A binder for a β-sheet surface has to meet two chemical demands at once. It must cover exposed nonpolar side chains, and it must offer partners to the charges and backbone groups that it takes away from water. The surface here belongs to a membrane-anchored ubiquitin-fold protein from flowering plants (Mesangiospermae). All structures and binding outcomes described here come from computation, not experiment.

Target sequence: MGQREEIELKFRIYDGTDIGHHSYAPSMTVANLKKRLLAEWPQAKTVTPKSANEVKLIHSGRILENNKTLADSRITSANQPGGGAVIMHAVVQPLVPKQKKTDKNQKDMQKMNSCSCTLL

Starting binder: SDYPAYIYTDKDGNIYIAYKDEDDGENYIHTAIKDKKTGKYKQTFKKISDEEFEELRKIFKLLN

The predicted pose of the binder on its target:
């Protein structure tokens, strides 16, 4: 039986830089991956998650689900040409977002959208 | 996919993500916009309708 290879990952964040470059077992859950990423988040970054639940991971046109493993999410290095790290986007979204931007013109924009919603 | 996410990065490094949130099932547009003078980024998140989400999916498909 061959051993399963670990998956080399990088996480691309809001400023286009990659962080958290490590290898992970395919059995790693997305939830635990987020906890590890939080623990290793660079302190110099101005946007920092307050908890693992503020982190969203995006790969191949989808958000990864916390209760799935990397294998369940079909994250694999087997298809990497040249053997490079798999890159995911990591988004920091506050769990309790502030009110939508307080913009009185937003009401006017919604009014204009209502006027054009005859397409619906 | 149950939680689609469509990403567009423009030539200036601004990042736009339309996604269906896995926590609440609602649609959002997220932006990370680079200030050309300072090089610093600002993030925004806005809840959007199903109709707006579908429009952004089509737009990002054309831009990619």
């Amino acid at each position: 039986m061959g051993q399963r290879e670990e998956i080399e990952l990088k996480f691309r964040i809001y400023d286009g830089t990659d962080i958290g470059h490590h290898s992970y077992a395919p059995s790693m859950t997305v939830a635990n991956l987020k906890k590890r990423l939080l623990a290793e988040w660079p302190q110099a970054k101005t946007v920092t998650p307050k908890s693992a639940n503020e982190v969203k991971l995006i790969h191949s046109g989808r958000i990864l689900e916390n209760n799935k493993t990397l294998a369940d999410s079909r994250i694999t290095s087997a298809n990497q040409p040249g053997g490079g790290a798999v890159i995911m986007h990591a988004v920091v979204q506050p769990l309790v977002p502030k009110q939508k931007k307080t913009d009185k013109n937003q009401k006017d924009m919604q009014k204009m959208n209502s006027c054009s919603c005859t397409l619906l | 996919s149950d939680y689609p996410a469509y990403i567009y990065t423009d030539k200036d490094g601004n990042i736009y993500i339309a996604y269906k949130d896995e926590d609440d099932g609602e649609n959002y547009i997220h932006t990370a916009i680079k200030d050309k003078k300072t090089g610093k980024y600002k993030q925004t998140f806005k809840k959007i309708s199903d109709e707006e989400f579908e429009e952004l999916r089509k737009i990002f498909k054309l831009l990619n």

This 64-residue minibinder presents four strands to the target and also carries a helix. Every mutation is in the binder. Each trial is compared with the baseline, the best design so far, and its mutations are discarded unless it improves on that design.

Trial 1 introduces p.Ser1His/p.Glu52Tyr, which is predicted to be detrimental to binding. Ser1, at the binder's N-terminus, rests against target Arg62, whereas histidine only grazes the target's Ser60–Arg62 loop. Helix position 52 makes no lasting contact as either residue. The binder shifts, perhaps because the larger ring fits this loop less well.

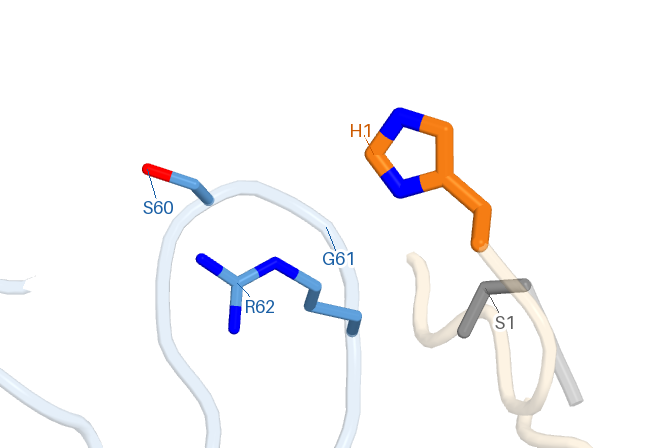
Binder p.Ser1His beside target Ser60, Gly61 and Arg62, with the old side chain gray, the new one orange and target residues blue. The close-ups each come from a single predicted structure, whose polar contacts are dashed; the text follows the consensus of the predictions, so the two can differ.

Where p.Tyr19Asn/p.Glu51Phe is made in trial 2, predicted affinity drops sharply. Tyr19, on binder strand 2, lies against target Lys56 and Ile63 and hydrogen-bonds to target Gln93. The shorter asparagine keeps only Ile63. Helix position 51 stays clear of the target, so the likelier cause is losing a ring that spans several partners.

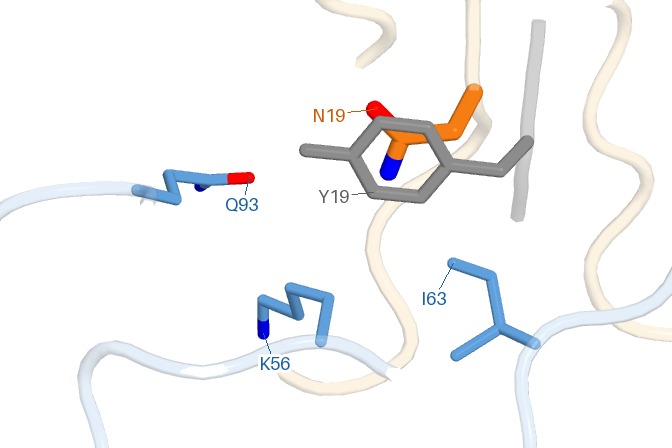
Binder p.Tyr19Asn with target Lys56, Ile63 and Gln93.

Here is the call for trial 3, p.Asp21Thr/p.Tyr28Leu/p.Phe45Ser: predicted binding is far down. No reliable bound arrangement emerges, so only the old contacts can guide us. Binder Asp21 forms a salt bridge with target Lys56, and binder Phe45 covers target Val91, Gln93 and Pro94, while Tyr28 has no stable partner. Removing a charge and an aromatic surface together plausibly explains the result.

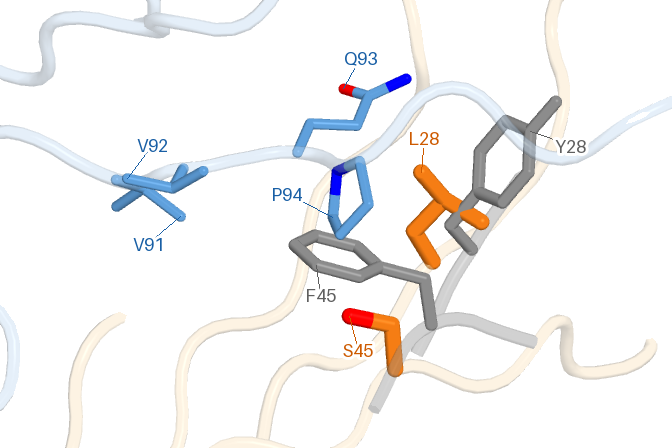
Binder p.Phe45Ser and p.Tyr28Leu with target Val91, Val92, Gln93 and Pro94.

Applied in trial 4, p.Pro4Asp/p.Ala32Ser/p.Gln43Tyr is predicted to benefit binding. Binder loop residue Pro4 only brushes the target, but aspartate, which has the backbone NH that proline lacks, makes a main-chain hydrogen bond with target Gly61. On strand 3, Ser32 replaces alanine's packing against target Tyr14 with a hydrogen bond to its backbone. On strand 4, Tyr43 retains glutamine's bond to the backbone of target Val92 and adds packing against target Tyr14 and Val47. The pose adjusts, and binder Tyr3 loses its backbone bond to target Ile63. Any of the three mutations could contribute, and all enter the baseline.

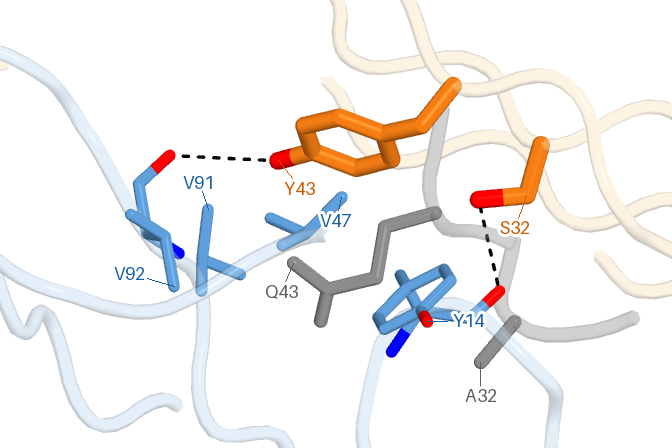
Binder p.Gln43Tyr and p.Ala32Ser with target Tyr14, Val47, Val91 and Val92.

With p.Ala5Thr/p.Asp10Phe/p.Ile33Lys in trial 5, modelled affinity falls steeply. On strand 1, threonine keeps alanine's contacts with target Ile58, Gly61 and Ile63 and adds hydrogen bonds to the backbone of target Gly61 and Arg62. Positions 10 and 33 stay off the interface. These local gains do not explain the result, although the binder moves and its Ile7 leaves target Ile58.

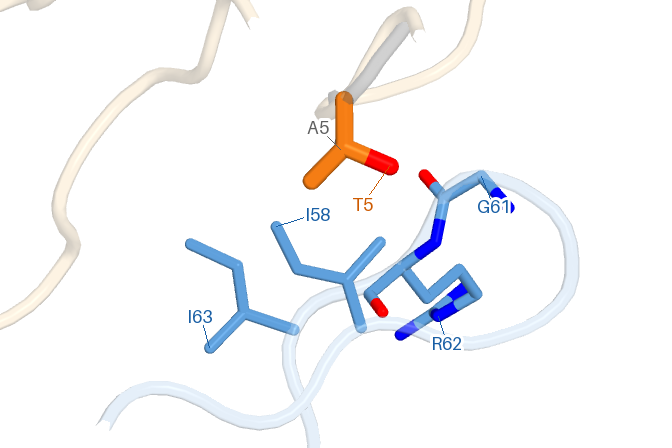
Binder p.Ala5Thr near target Ile58, Gly61, Arg62 and Ile63, with the old binder overlaid on the new pose.

The prediction for trial 6, p.Tyr16Gln/p.Tyr19Glu/p.Thr31Tyr, is much weaker binding. The complex is too uncertain for new contacts to be read. Of the three binder residues replaced, only Tyr19 steadily engages the baseline's target. Glutamate might seem a good partner for target Lys56, but it would hardly replace the ring's cover over target Ile63.

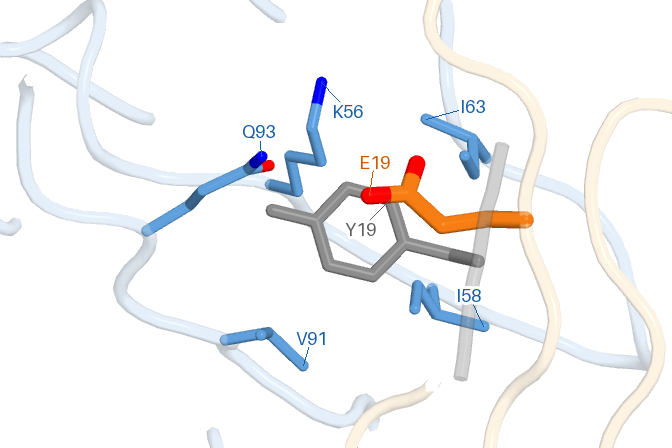
Binder p.Tyr19Glu with target Lys56, Ile58, Ile63, Val91 and Gln93.

In trial 7, p.Ile7Met/p.Thr31Ser/p.Leu56Val is predicted to be strongly detrimental. Binder Ile7, on strand 1, touches both Ile58 and His89 of the target, while methionine holds only His89 in a shifted pose. Position 31 remains out of contact, and the helix's new Val56 just skims target Leu120. A branched side chain may fill the space at 7 better than a flexible one, though the other mutations could disturb the binder's fold.

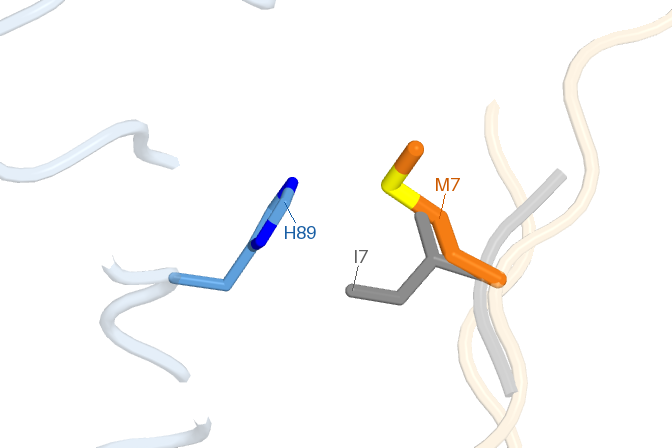
Binder p.Ile7Met beside target His89, with the old binder overlaid on the new pose.

Where trial 8 makes p.Tyr3Ile/p.Ile33Val, predicted affinity slips. Either residue at binder loop position 3 sits against target Gly61, and neither at 33 engages the target. The pose shifts and binder Ala5 loses target Ile63, but the contacts offer no clear cause.

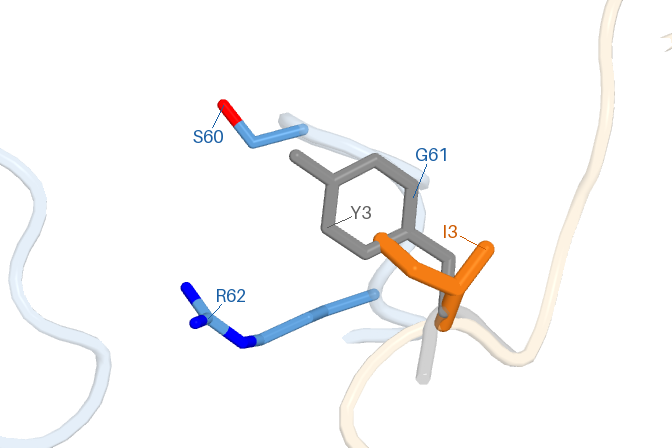
Binder p.Tyr3Ile with target Ser60, Gly61 and Arg62.

Here is the call for trial 9, p.Asp4Gln/p.Thr44Trp: predicted binding is up. The longer Gln4 keeps the main-chain bond to target Gly61, and it also packs against target Ile63 and hydrogen-bonds to that residue's backbone. On strand 4, Thr44 has no steady partner, whereas tryptophan lays its broad ring against Met109 in the target's C-terminal tail. Binder Tyr28 and Phe45 also pick up target Val96, and binder Ile29 meets target Leu120. Added nonpolar burial and the new hydrogen bond may both help, and the pair joins the baseline.

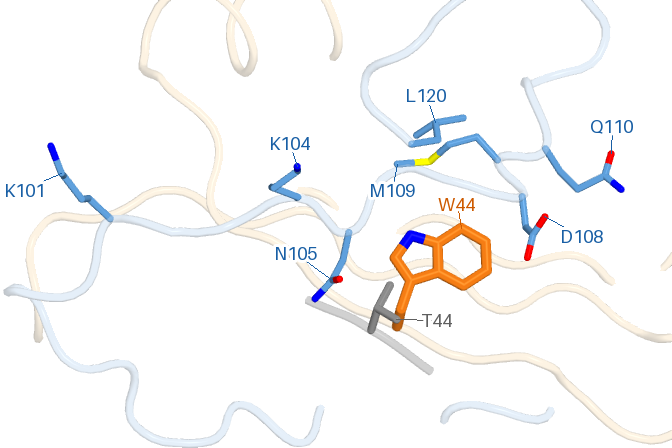
Binder p.Thr44Trp with target residues including Asn105, Asp108, Met109 and Leu120.

Applied in trial 10, p.Glu52Asn/p.Ile59Met is expected to impair binding. In this baseline the binder's helix touches the target's tail, with Glu52 against Leu119 and Ile59 against Cys117. Asn52 merely brushes target Met112 and Asn113, while Met59 moves to target Leu120. Binder Tyr16 and Ile29 both lose Leu120, suggesting that one new contact comes at the expense of broader packing.

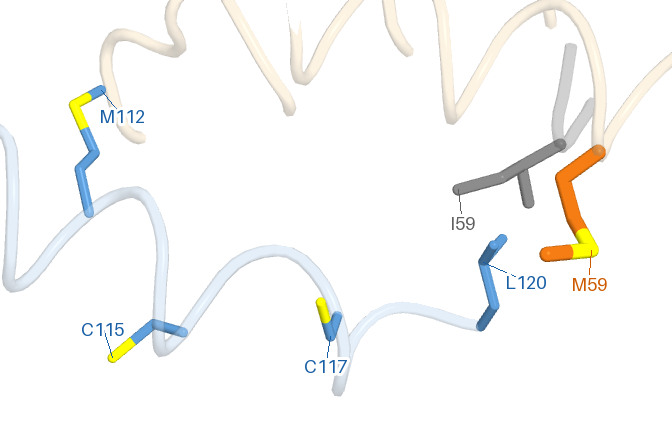
Binder p.Ile59Met with target Met112, Cys115, Cys117 and Leu120.

With p.Gln4Pro/p.Lys46Glu in trial 11, computed affinity declines. Restoring proline removes the hydrogen bonds from binder position 4 to target Gly61 and Ile63. On strand 4, Lys46 only skims the tail, whereas glutamate contacts target Lys100 and bonds to the backbone of target Lys101. Proline's inability to donate hydrogen bonds fits the decline, but so does the rearrangement that separates binder Tyr16 from target Leu120.

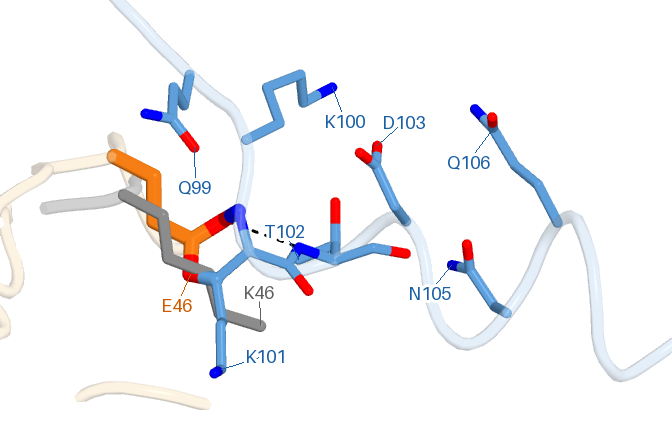
Binder p.Lys46Glu with target residues including Lys100, Lys101 and Gln106.

For trial 12, p.Tyr19Thr/p.Asp21Leu, the forecast is far weaker binding. Threonine barely reaches target Ile63 and gives up the tyrosine's contacts with target Lys56 and Gln93. Leucine cannot form aspartate's salt bridge and finds no lasting partner. Binder strand 2 thus loses both its holds on Lys56, a likely reason for so large a drop.

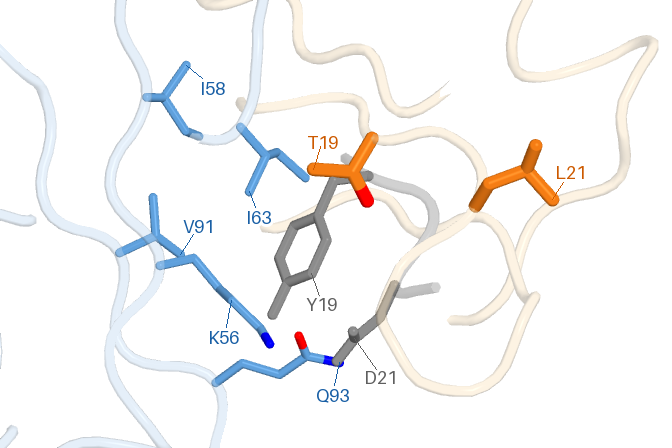
Binder p.Tyr19Thr and p.Asp21Leu with target Lys56, Ile58, Ile63, Val91 and Gln93.

In trial 13, p.Tyr3Ser/p.Lys46Glu/p.Glu52Arg is predicted to be detrimental. Ser3 scarcely touches target Gly61, on which the tyrosine rests, and Arg52 lets go of target Leu119. Glu46 now lies against target Ser114, a different partner from trial 11, which suggests that the tail's placement is uncertain. Weaker packing on both loop and tail could account for the loss.

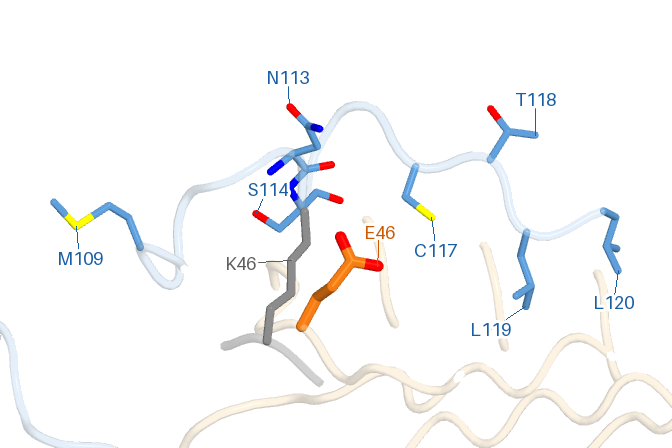
Binder p.Lys46Glu with target residues including Met109, Ser114 and Leu119.

Where p.Ile7Thr/p.Tyr28Leu/p.Lys46Asn is made in trial 14, predicted affinity slips. Thr7, like methionine earlier, keeps target His89 but loses target Ile58. On strand 3, Leu28 retains target Gln93 without the tyrosine's reach to target Val96, and Asn46 settles against target Asn105. Binder Asp21 and Asp24 gain salt bridges to target Lys98, but these apparently cannot repay the lost nonpolar packing.

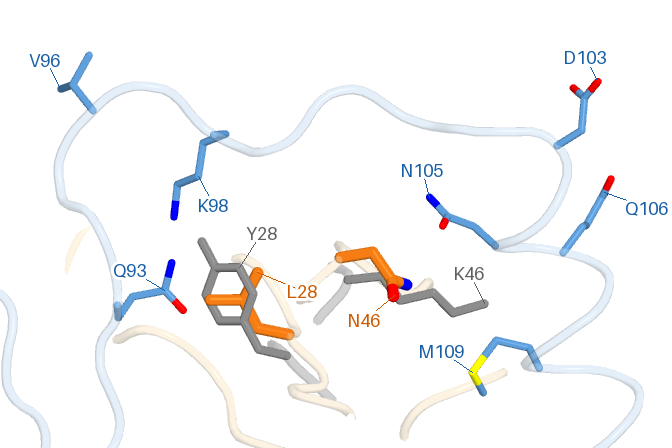
Binder p.Lys46Asn and p.Tyr28Leu with target residues including Gln93, Val96, Lys98 and Asn105.

Here is the call for trial 15, p.Tyr19Phe/p.Asp21Met: modelled binding is down. Phenylalanine covers target Ile63, Val91 and Gln93, but it lacks the hydroxyl for bonding to Gln93 and no longer touches target Lys56. Met21 trades the salt bridge for packing on Gln93. The penalty is milder than in trial 12, which changes the same positions, suggesting that an aromatic ring at 19 preserves part of the grip.

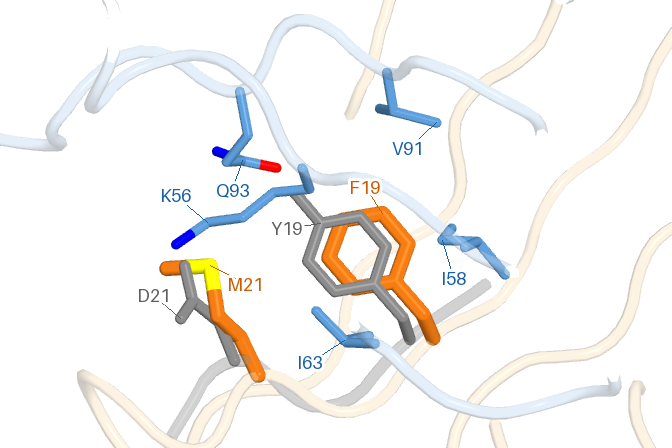
Binder p.Tyr19Phe and p.Asp21Met with target Lys56, Ile58, Ile63, Val91 and Gln93.

Applied in trial 16, p.Ser32Thr/p.Tyr43His is predicted to be roughly neutral. Threonine keeps serine's hydrogen bond to the backbone of target Tyr14 and adds packing on that residue. Histidine still lies against target Tyr14 and Val47 but drops the bond to target Val92. Either that bond matters little or the threonine compensates. The baseline is unchanged.

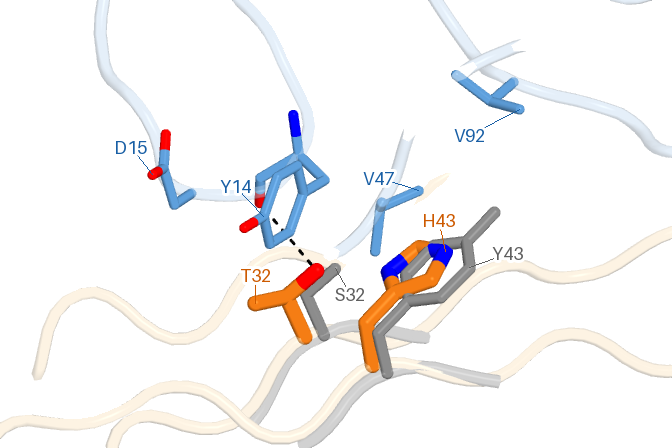
Binder p.Tyr43His and p.Ser32Thr with target Tyr14, Asp15, Val47 and Val92.

With p.Ala5Ser/p.Glu52Asp in trial 17, predicted affinity plunges. Serine keeps alanine's contacts with target Ile58 and Gly61 and adds a hydrogen bond to the Gly61 backbone. The shorter Asp52 loses target Leu119, and contacts with target Val96 and Leu120 also disappear. As in trial 5, a hydroxyl at binder position 5 accompanies a large loss. Burying it beside Ile58 may cost more than its bond returns, though neither trial isolates this change.

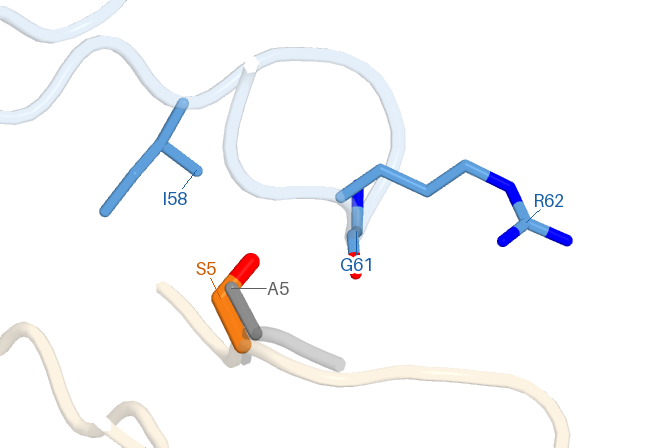
Binder p.Ala5Ser with target Ile58, Gly61 and Arg62.

The call for trial 18, p.Lys20Ile/p.Tyr43Leu/p.Glu52Lys, is that predicted binding weakens. Binder position 20 only brushes target Ile63 as either residue. Leu43 keeps target Tyr14 and Val47 without bonding to Val92, and Lys52 loses target Leu119. The histidine variant tolerates losing that same bond, so the cause may lie elsewhere, perhaps in the missing ring at 43, the helix contact or the shifted pose.

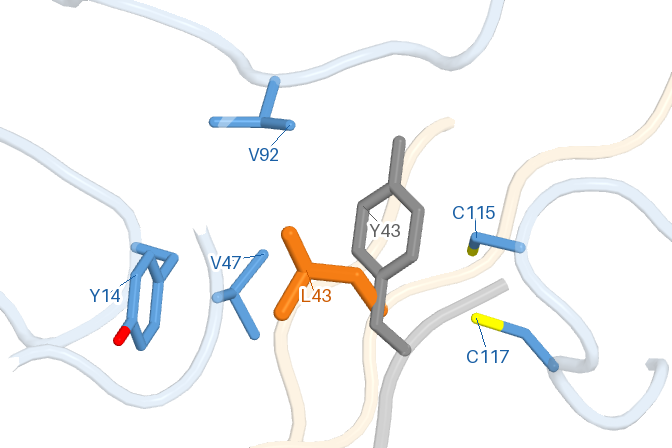
Binder p.Tyr43Leu near target Tyr14, Val47 and Val92, with the old binder overlaid on the new pose.

The best design overall is that of trial 9, which carries p.Pro4Gln/p.Ala32Ser/p.Gln43Tyr/p.Thr44Trp relative to the start. It is predicted to bind far better than the starting binder, and its interface is modelled with confidence.

Final binder: SDYQAYIYTDKDGNIYIAYKDEDDGENYIHTSIKDKKTGKYKYWFKKISDEEFEELRKIFKLLN

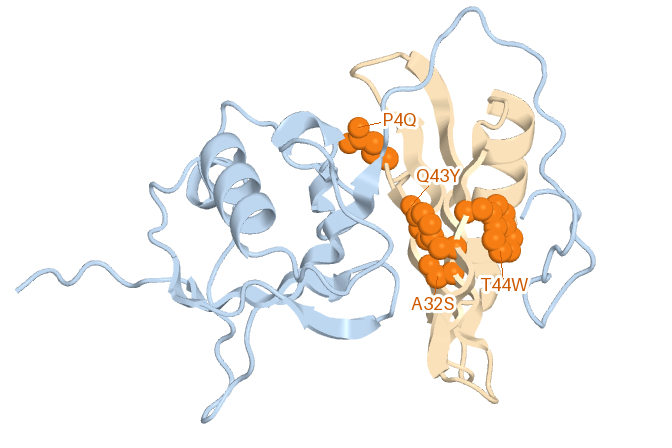
The whole final complex, with the target pale blue, the binder pale orange and side chains that differ from the start as orange spheres.

The predictions favor a binder that covers this target's sheet with nonpolar groups and pairs with the polar groups around it, although mutations tested together leave each residue's share uncertain. Target Ile58 and His89 suit a small alanine at binder position 5 and a branched isoleucine at 7. Target Lys56, Ile63 and Gln93 suit tyrosine at 19, with acidic residues at 21 and 23 to meet the lysine. Glutamine at 4 pairs with the backbone of target Gly61 and Ile63.

Around target Tyr14, the models favor a small hydroxyl residue at binder position 32 and a ring at 43. Aromatics at 28 and 45 cover the target's Gln93–Val96 stretch. Trp44, Glu52 and Ile59 engage the tail, whose placement varies and deserves more caution.

The changes to avoid, by these predictions, are removing the ring at 19 or the charge at 21, returning proline to 4, adding a hydroxyl at 5 and replacing Ile7 or Glu52. An extra hydrogen bond or salt bridge is a poor bargain when it comes with a loss of existing packing.